A flat, greasy patch is easy to cover and hard to grip. The site here, on the chemotaxis protein CheW from an unclassified Novosphingobium, has such a patch, built from strand residues such as L55, I56 and V62. Around it lie loops with exposed backbone polar groups, the aromatic ring of Y155 and the negative charge of E97. A binder has to bury the oily part and still satisfy the polar rim. In bacteria, CheW links chemoreceptors to the kinase CheA.

The target sequence is: MNATSFRTAKAIEGRMLTFDIGSEAFAIRADCVREILEVPHVTHVPGAPAFVNALINVRGTVAPLTDLRIAFSLDSAKHNEDTRVIVIEELIHETRETIAILADKVNDVCELDGGQVEQAPAIGTRWRPELIEGIGRKGDRFVIVPDIARIMGEYVS

The binder is a 64-residue miniprotein that lays two helices across this site. The first helix sets Y10, L13, M17 and M20 against the target's strands and H41. The second runs from F42 to R62, past the target's P46 loop, Y155 and E97.

The starting binder sequence is: MSEEELEQFYELLMAIMAMMDEGYDEDDEDEEEILEELKRRFEAKAEKYWPDLYRFIFRRNRRQ

In silico complex, binder last:
Amino acid sequence: MNATSFRTAKAIEGRMLTFDIGSEAFAIRADCVREILEVPHVTHVPGAPAFVNALINVRGTVAPLTDLRIAFSLDSAKHNEDTRVIVIEELIHETRETIAILADKVNDVCELDGGQVEQAPAIGTRWRPELIEGIGRKGDRFVIVPDIARIMGEYVS
Amino acid sequence: MSEEELEQFYELLMAIMAMMDEGYDEDDEDEEEILEELKRRFEAKAEKYWPDLYRFIFRRNRRQ
């Protein structure tokens, strides 16, 4: 038991797909991942919030492409041959929705250490803590678990 | 924006995506010009109406 778990620690069981954006590691539940693609053509939507201003076509389904780099104030990076699009289905307002996430590199499927995450701090970060389900670990690395449903919920109605 | 206008807006998006997915001939100046015109039309509406477009996209996807 450590001091950071006094606030909240919650279970996050099951396999997680880990991926990198910049120097940060992220994870999402593997069972929501439908496919991983090389970056397709992206249509940008002027006026939309920057972290959701892109649309892609996945086999006839138009989906938003979410760039977590912007939501988490990470440095821009050029796309490269490791850049991938992670297509997920997420339950938002009781309806399954197709959403895509841009990743600089997709790593592995694993369980997070201890099967749990801790609440992101509300003070002392530039991150919006409401966008984070929790912070976990894999080995020596901290891993951010984003709250995709919260991020996208106001745009799906 | 009316439902008819939203349908036209969505169709414009799909036309752009279709040209990009099919691999239009970048060396064909007419095809490049058509794509740029479609993009211009899309962008003229997008700044004001992106929330309506997003809601329409999700609604339409659910009917598939």

Every structure and every shift in binding described here came from computation, not from the bench. Changes were tried on the parent sequence, meaning the best design so far, and were carried forward only when the candidate was predicted to beat it.

The first candidate carried M17I/W50F/Y54N/N61L. With these changes, the binder's predicted hold on the target loosened greatly, and the model gave no pose to trust. In the parent, M17 lay on the target's L55, I56, N57 and V62, while the side chains of W50, Y54 and N61 hydrogen-bonded to the backbone of G47, V52 and V62. Phenylalanine and leucine cannot make such bonds, which may have cost W50F and N61L dearly, though the four changes cannot be separated.

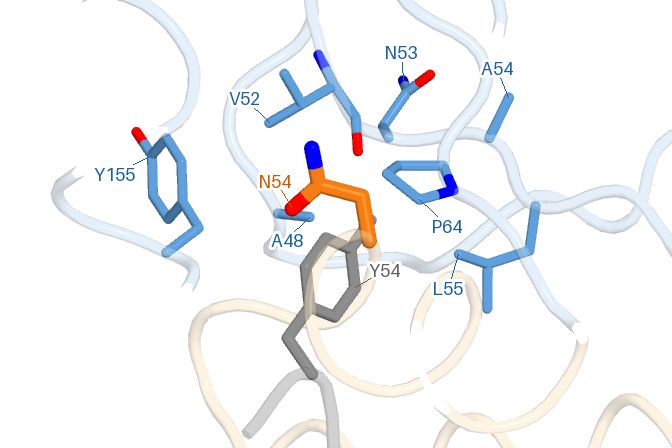
Y54N laid onto the earlier design's pose, near the target's V52, L55, P64 and Y155, with the old side chain gray, the new one orange and the target blue. Dashes in these pictures mark polar contacts in a single prediction; only those that persist from model to model count as bonds in the text.

Next came A46G/E47K/F58D/N61Q, again on the starting design. This variant's affinity for the target was estimated to be far lower than that of the parent sequence, with no reliable pose. F58 had rested on the target's P64, E97, Y155 and V156. An aspartate there swaps an oily ring for a negative charge close to E97, a likely source of repulsion. A46 and E47 had both touched P46, and their share of the loss is unknown.

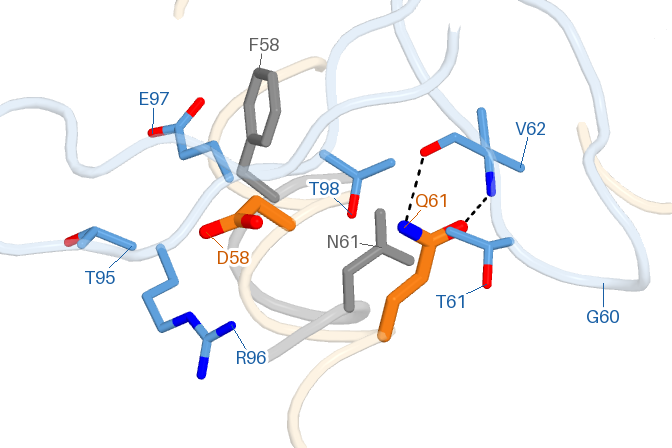
F58D and N61Q beside the target's G60, T61, V62, T95 and E97.

The third candidate paired D21L with Y54S. Once these were introduced, the binder became a much weaker one by prediction, and its placement could not be trusted. D21 had only grazed the target's N57. Y54 had done more, covering V45 and L55 and hydrogen-bonding to the backbone of V52. Serine keeps a hydroxyl but loses the ring, so lost hydrophobic cover is a reasonable suspect.

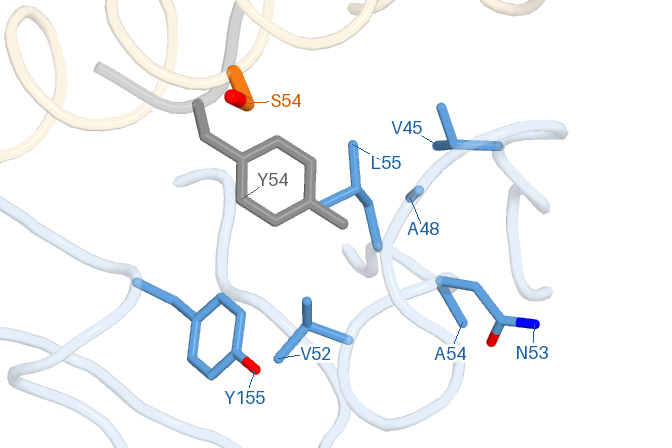
Y54S near the target's V45, V52, L55 and Y155.

A46T/I57K followed. With both in place, the binder was predicted to underperform the parent sequence by a wide margin, and no dependable pose emerged. I57 had sat against the target's L55 and V62, two purely hydrophobic side chains. Lysine would bring a positive charge to that oily spot, which probably hurt. A46T, facing P46, may have contributed too.

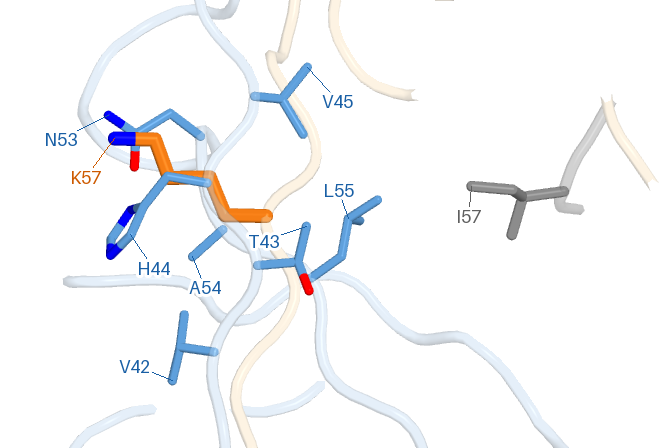
I57K laid onto the earlier design's pose, near the target's T43, V45, A54 and L55.

Then L13Y/E47H was tried. Binding-wise, this variant was predicted to be impaired, plainly but less drastically than those before it, and its pose could be read. Y13 kept the target's T43 and L55, added V62, and hydrogen-bonded to the backbone of I56 and N57. H47 kept the backbone-to-backbone bond with P46 but lost its side-chain packing there. Meanwhile M17 gave up L55, I56 and V62 for H41, and D21 gained a hydrogen bond to H41. The larger tyrosine perhaps crowded M17 off the greasy patch, a trade the new polar bonds did not repay.

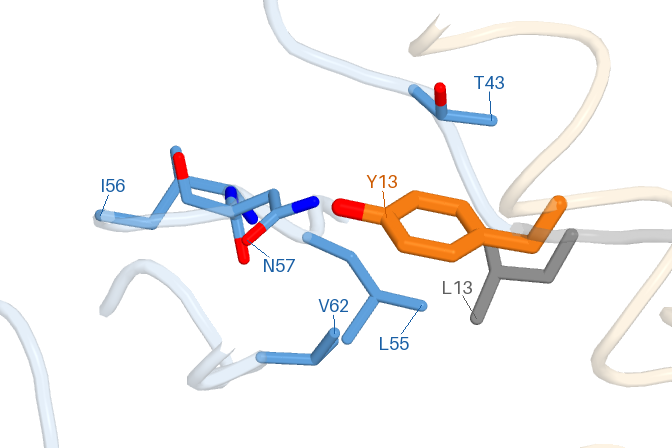
L13Y with the target's T43, L55, I56, N57 and V62.

The next candidate held I16L/L53K/Y54N/R62T. The predicted hold on the target loosened severely, without a usable pose. I16 had no steady contact and L53 only brushed the target's L55. Y54 covered V45 and L55, and R62 packed on T95 and formed a salt bridge with E97. Threonine is uncharged and cannot replace that bridge, one likely loss among several.

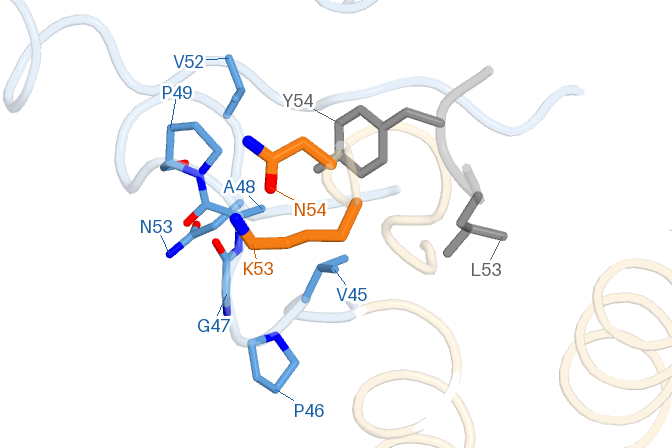
Y54N and L53K laid onto the earlier design's pose, near the target's V45, P46, G47 and V52.

M20A/A46M/R55N/R62N came after that. Its affinity was estimated to be far below that of the parent sequence, and the model could not settle on a pose. M20 had packed on the target's H41, A46 on P46, R55 on S157, and R62 on T95 with its salt bridge to E97. Asparagine, like threonine, carries no charge to pair with E97, though three other changes shared the outcome.

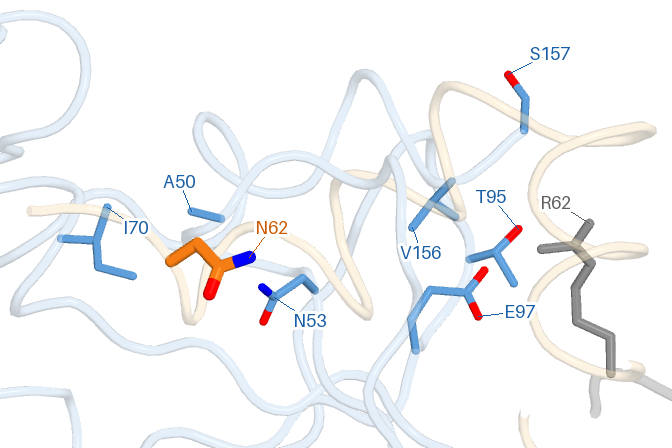
R62N laid onto the earlier design's pose, near the target's T95, E97, V156 and S157.

With E43I/F58R, the binder became a far weaker one in the model's estimate, again with no pose worth reading. E43 had leaned on the target's P46, and F58 on P64, E97, Y155 and V156. Arginine could in principle pair with E97, but it gives up the aromatic ring that met the oily neighbors. That loss fits the result, as it did for F58D.

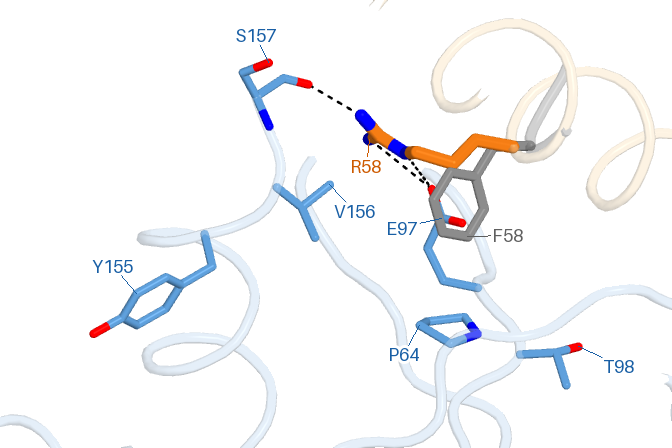
F58R near the target's P64, E97, Y155 and V156.

The candidate with L13V/D21S/R55W/N61I was next. In place together, these changes were predicted to leave the binder far behind the parent sequence, and its pose was unreliable. L13 had covered the target's T43 and L55, and valine is shorter. N61 had hydrogen-bonded to the backbone of V62, which isoleucine's side chain cannot do. That missing bond is a plausible cause, but not an isolated one.

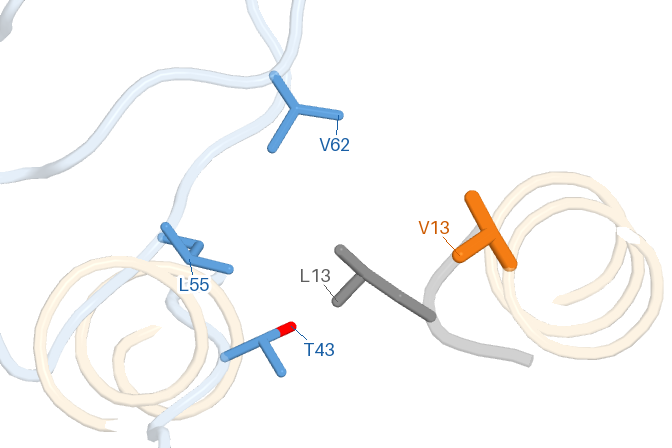
L13V laid onto the earlier design's pose, with the target's T43, L55 and V62.

D21Q/I57L looked gentler on paper. Binding-wise, the variant was nonetheless predicted to be badly impaired, with no confident placement. D21 had scarcely met the target's N57, and leucine is as oily as the isoleucine that sat on L55 and V62. The contacts do not explain so large a drop.

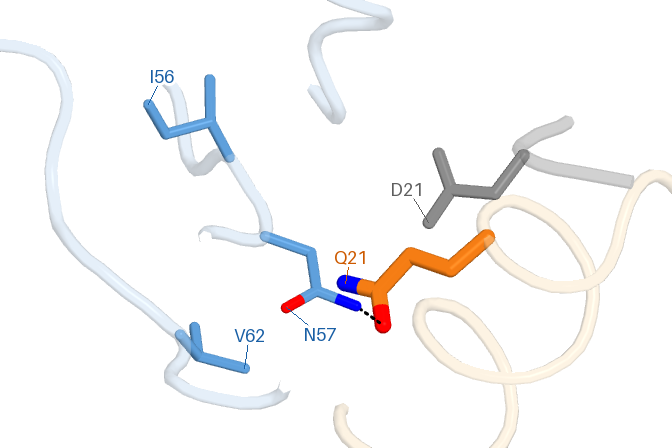
D21Q with the target's I56, N57 and V62.

A46L/Q64E came next. The predicted grip on the target weakened greatly, and the pose was lost. A46 had packed on the target's P46, where leucine is much bulkier and may not have fitted. Q64, near the chain's end, had only skimmed G60 and T61.

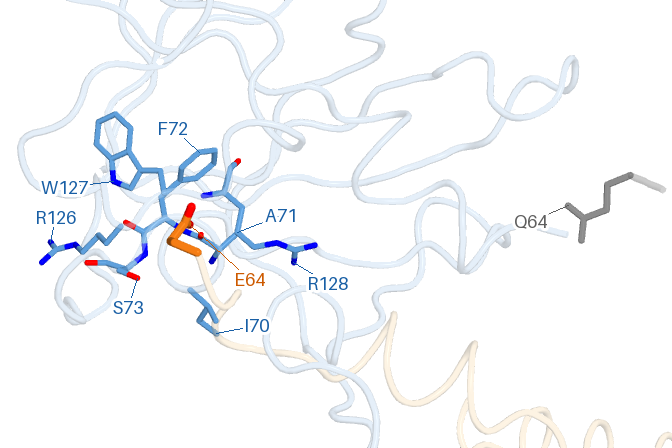
Q64E laid onto the earlier design's pose, near the target's I70, F72, R126 and R128.

M17A/F42Y then went onto the same parent. Its estimated affinity was far lower than the parent's, and no trustworthy pose appeared. M17 had reached the target's L55, I56, N57 and V62, while F42 had packed on V45. Alanine is too small to cover so many residues, which may account for much of the loss.

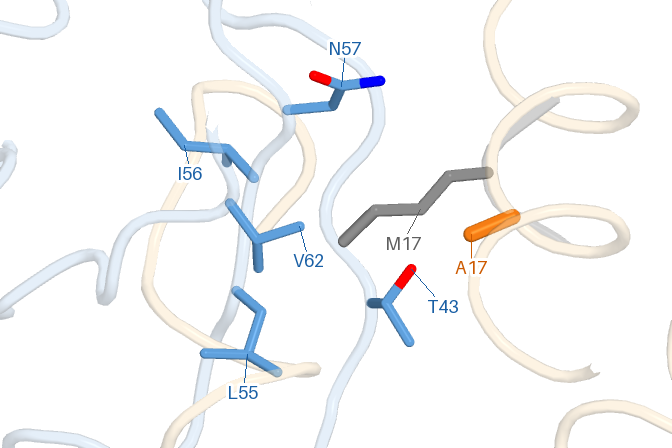
M17A laid onto the earlier design's pose, with the target's T43, L55, I56, N57 and V62.

Y10L/D21M was the following candidate. Once introduced, the pair made for a much weaker binder by prediction, with no firm pose. Y10 had packed on the target's V62, and D21 had hardly touched N57. Leucine is still hydrophobic, so the contacts offer no clear reason.

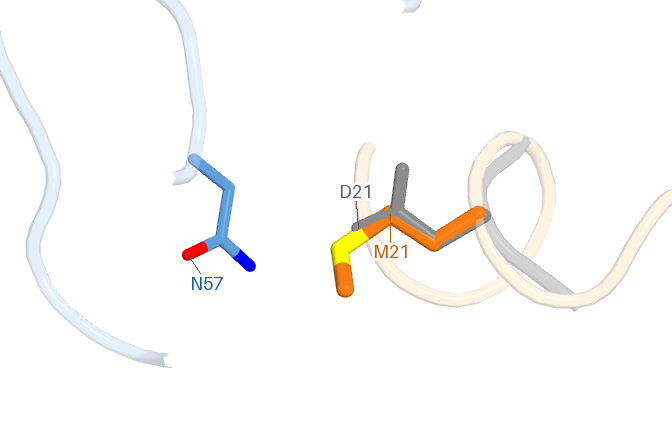
D21M laid onto the earlier design's pose, beside the target's N57.

M17F/M20Q was tried next. With both in place, the binder was predicted to outbind the parent sequence, so the two changes were carried forward. F17 kept the target's L55, I56, N57 and V62 and added T43, while Q20 still packed on H41. The backbone bond between E47 and P46 disappeared. The broad aromatic face of F17 probably helped, though M20Q was never tested apart from it.

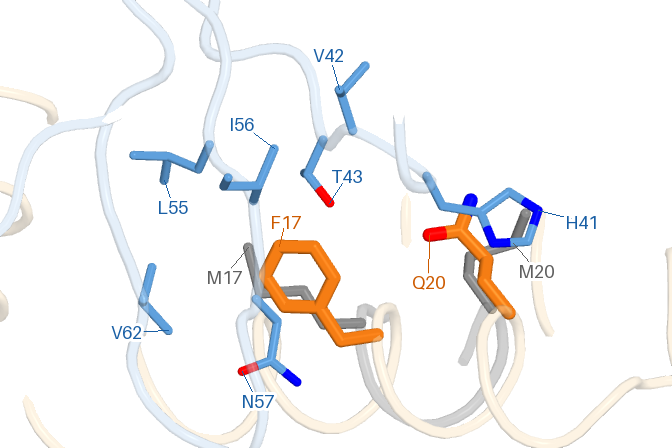
M17F and M20Q with the target's H41, T43, L55, I56, N57 and V62.

On this new parent came A46G/E47D/L53F/R62I. Binding-wise, the variant was predicted to be severely impaired, and its pose could not be trusted. A46 and L53 had made only faint contact, and E47 had packed on the target's P46. R62 had lain along T95 and E97 and bridged to E97's charge. Isoleucine cannot form that bridge, a likely part of the damage.

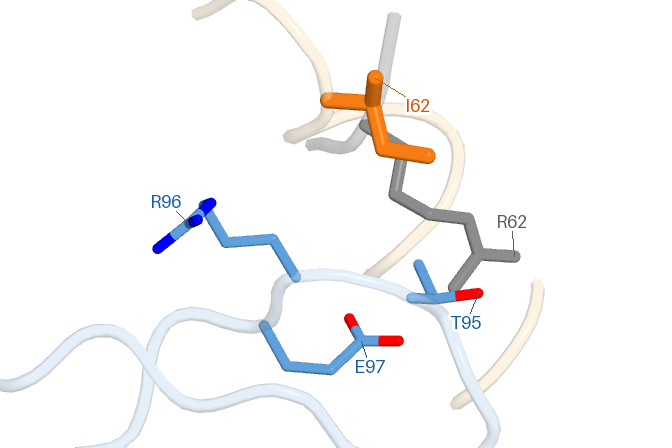
R62I near the target's T95, R96 and E97.

E11Q/Q20Y/W50H/P51L was then built on the M17F/M20Q parent. The binder's predicted hold on the target tightened, and all four changes were kept. Y20 stayed on H41, which F17 now touched as well. H50 retained the hydrogen bond to the backbone of G47 and the contacts with A48 and Y155, losing only P49. L51 newly met Y155, and Y54 gained P64 and Y155, while R55 let go of S157. Q11, like E11, had no steady contact. The added hydrophobic cover around Y155 probably helped, but no single change can claim the gain.

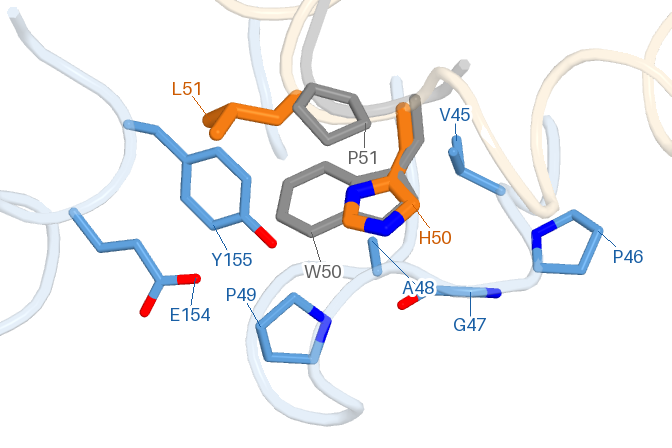
W50H and P51L near the target's P46, G47, A48 and Y155.

That last candidate was the best overall, predicted to bind far better than the starting design, from which it differs by E11Q, M17F, M20Y, W50H and P51L.

The final binder sequence is: MSEEELEQFYQLLMAIFAMYDEGYDEDDEDEEEILEELKRRFEAKAEKYHLDLYRFIFRRNRRQ

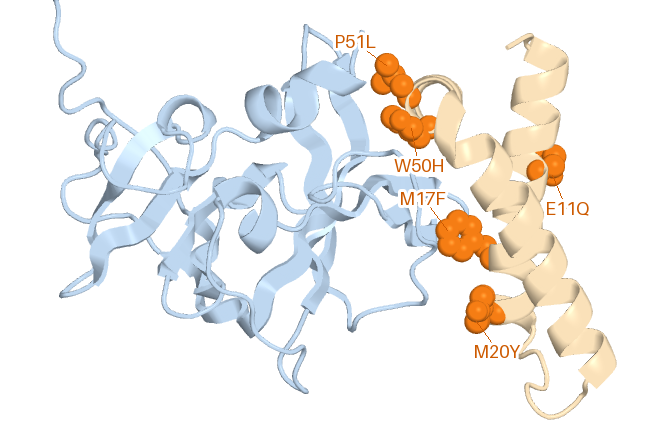
The whole final complex, with the target pale blue, the binder pale orange and the side chains that differ from the start as orange spheres.

What does this target want? The predictions favor a broad oily side chain at position 17, where phenylalanine covers the target's L55, I56 and V62, with leucine at 13 and isoleucine at 57 beside it. Alanine at 17 and lysine at 57 both appeared in failed sets. At 20, an aromatic ring suits H41, though glutamine was also tolerated.

Along the second helix, they favor tyrosine at 54, which pairs hydrophobic cover with a hydrogen bond to the backbone of V52, and an uncharged aromatic at 58. At 50, histidine or tryptophan can bond to the backbone of G47, and N61 does the same at V62. R62 answers the charge of E97, and every uncharged substitute sat in a losing set. Alanine at 46 is best left alone, since glycine and larger residues alike came with losses.

The things to avoid are small polar residues at 54, charges at 57 and 58, and the loss of polar side chains that hold the target's backbone. Because most changes were tested in groups, these are leanings rather than proofs.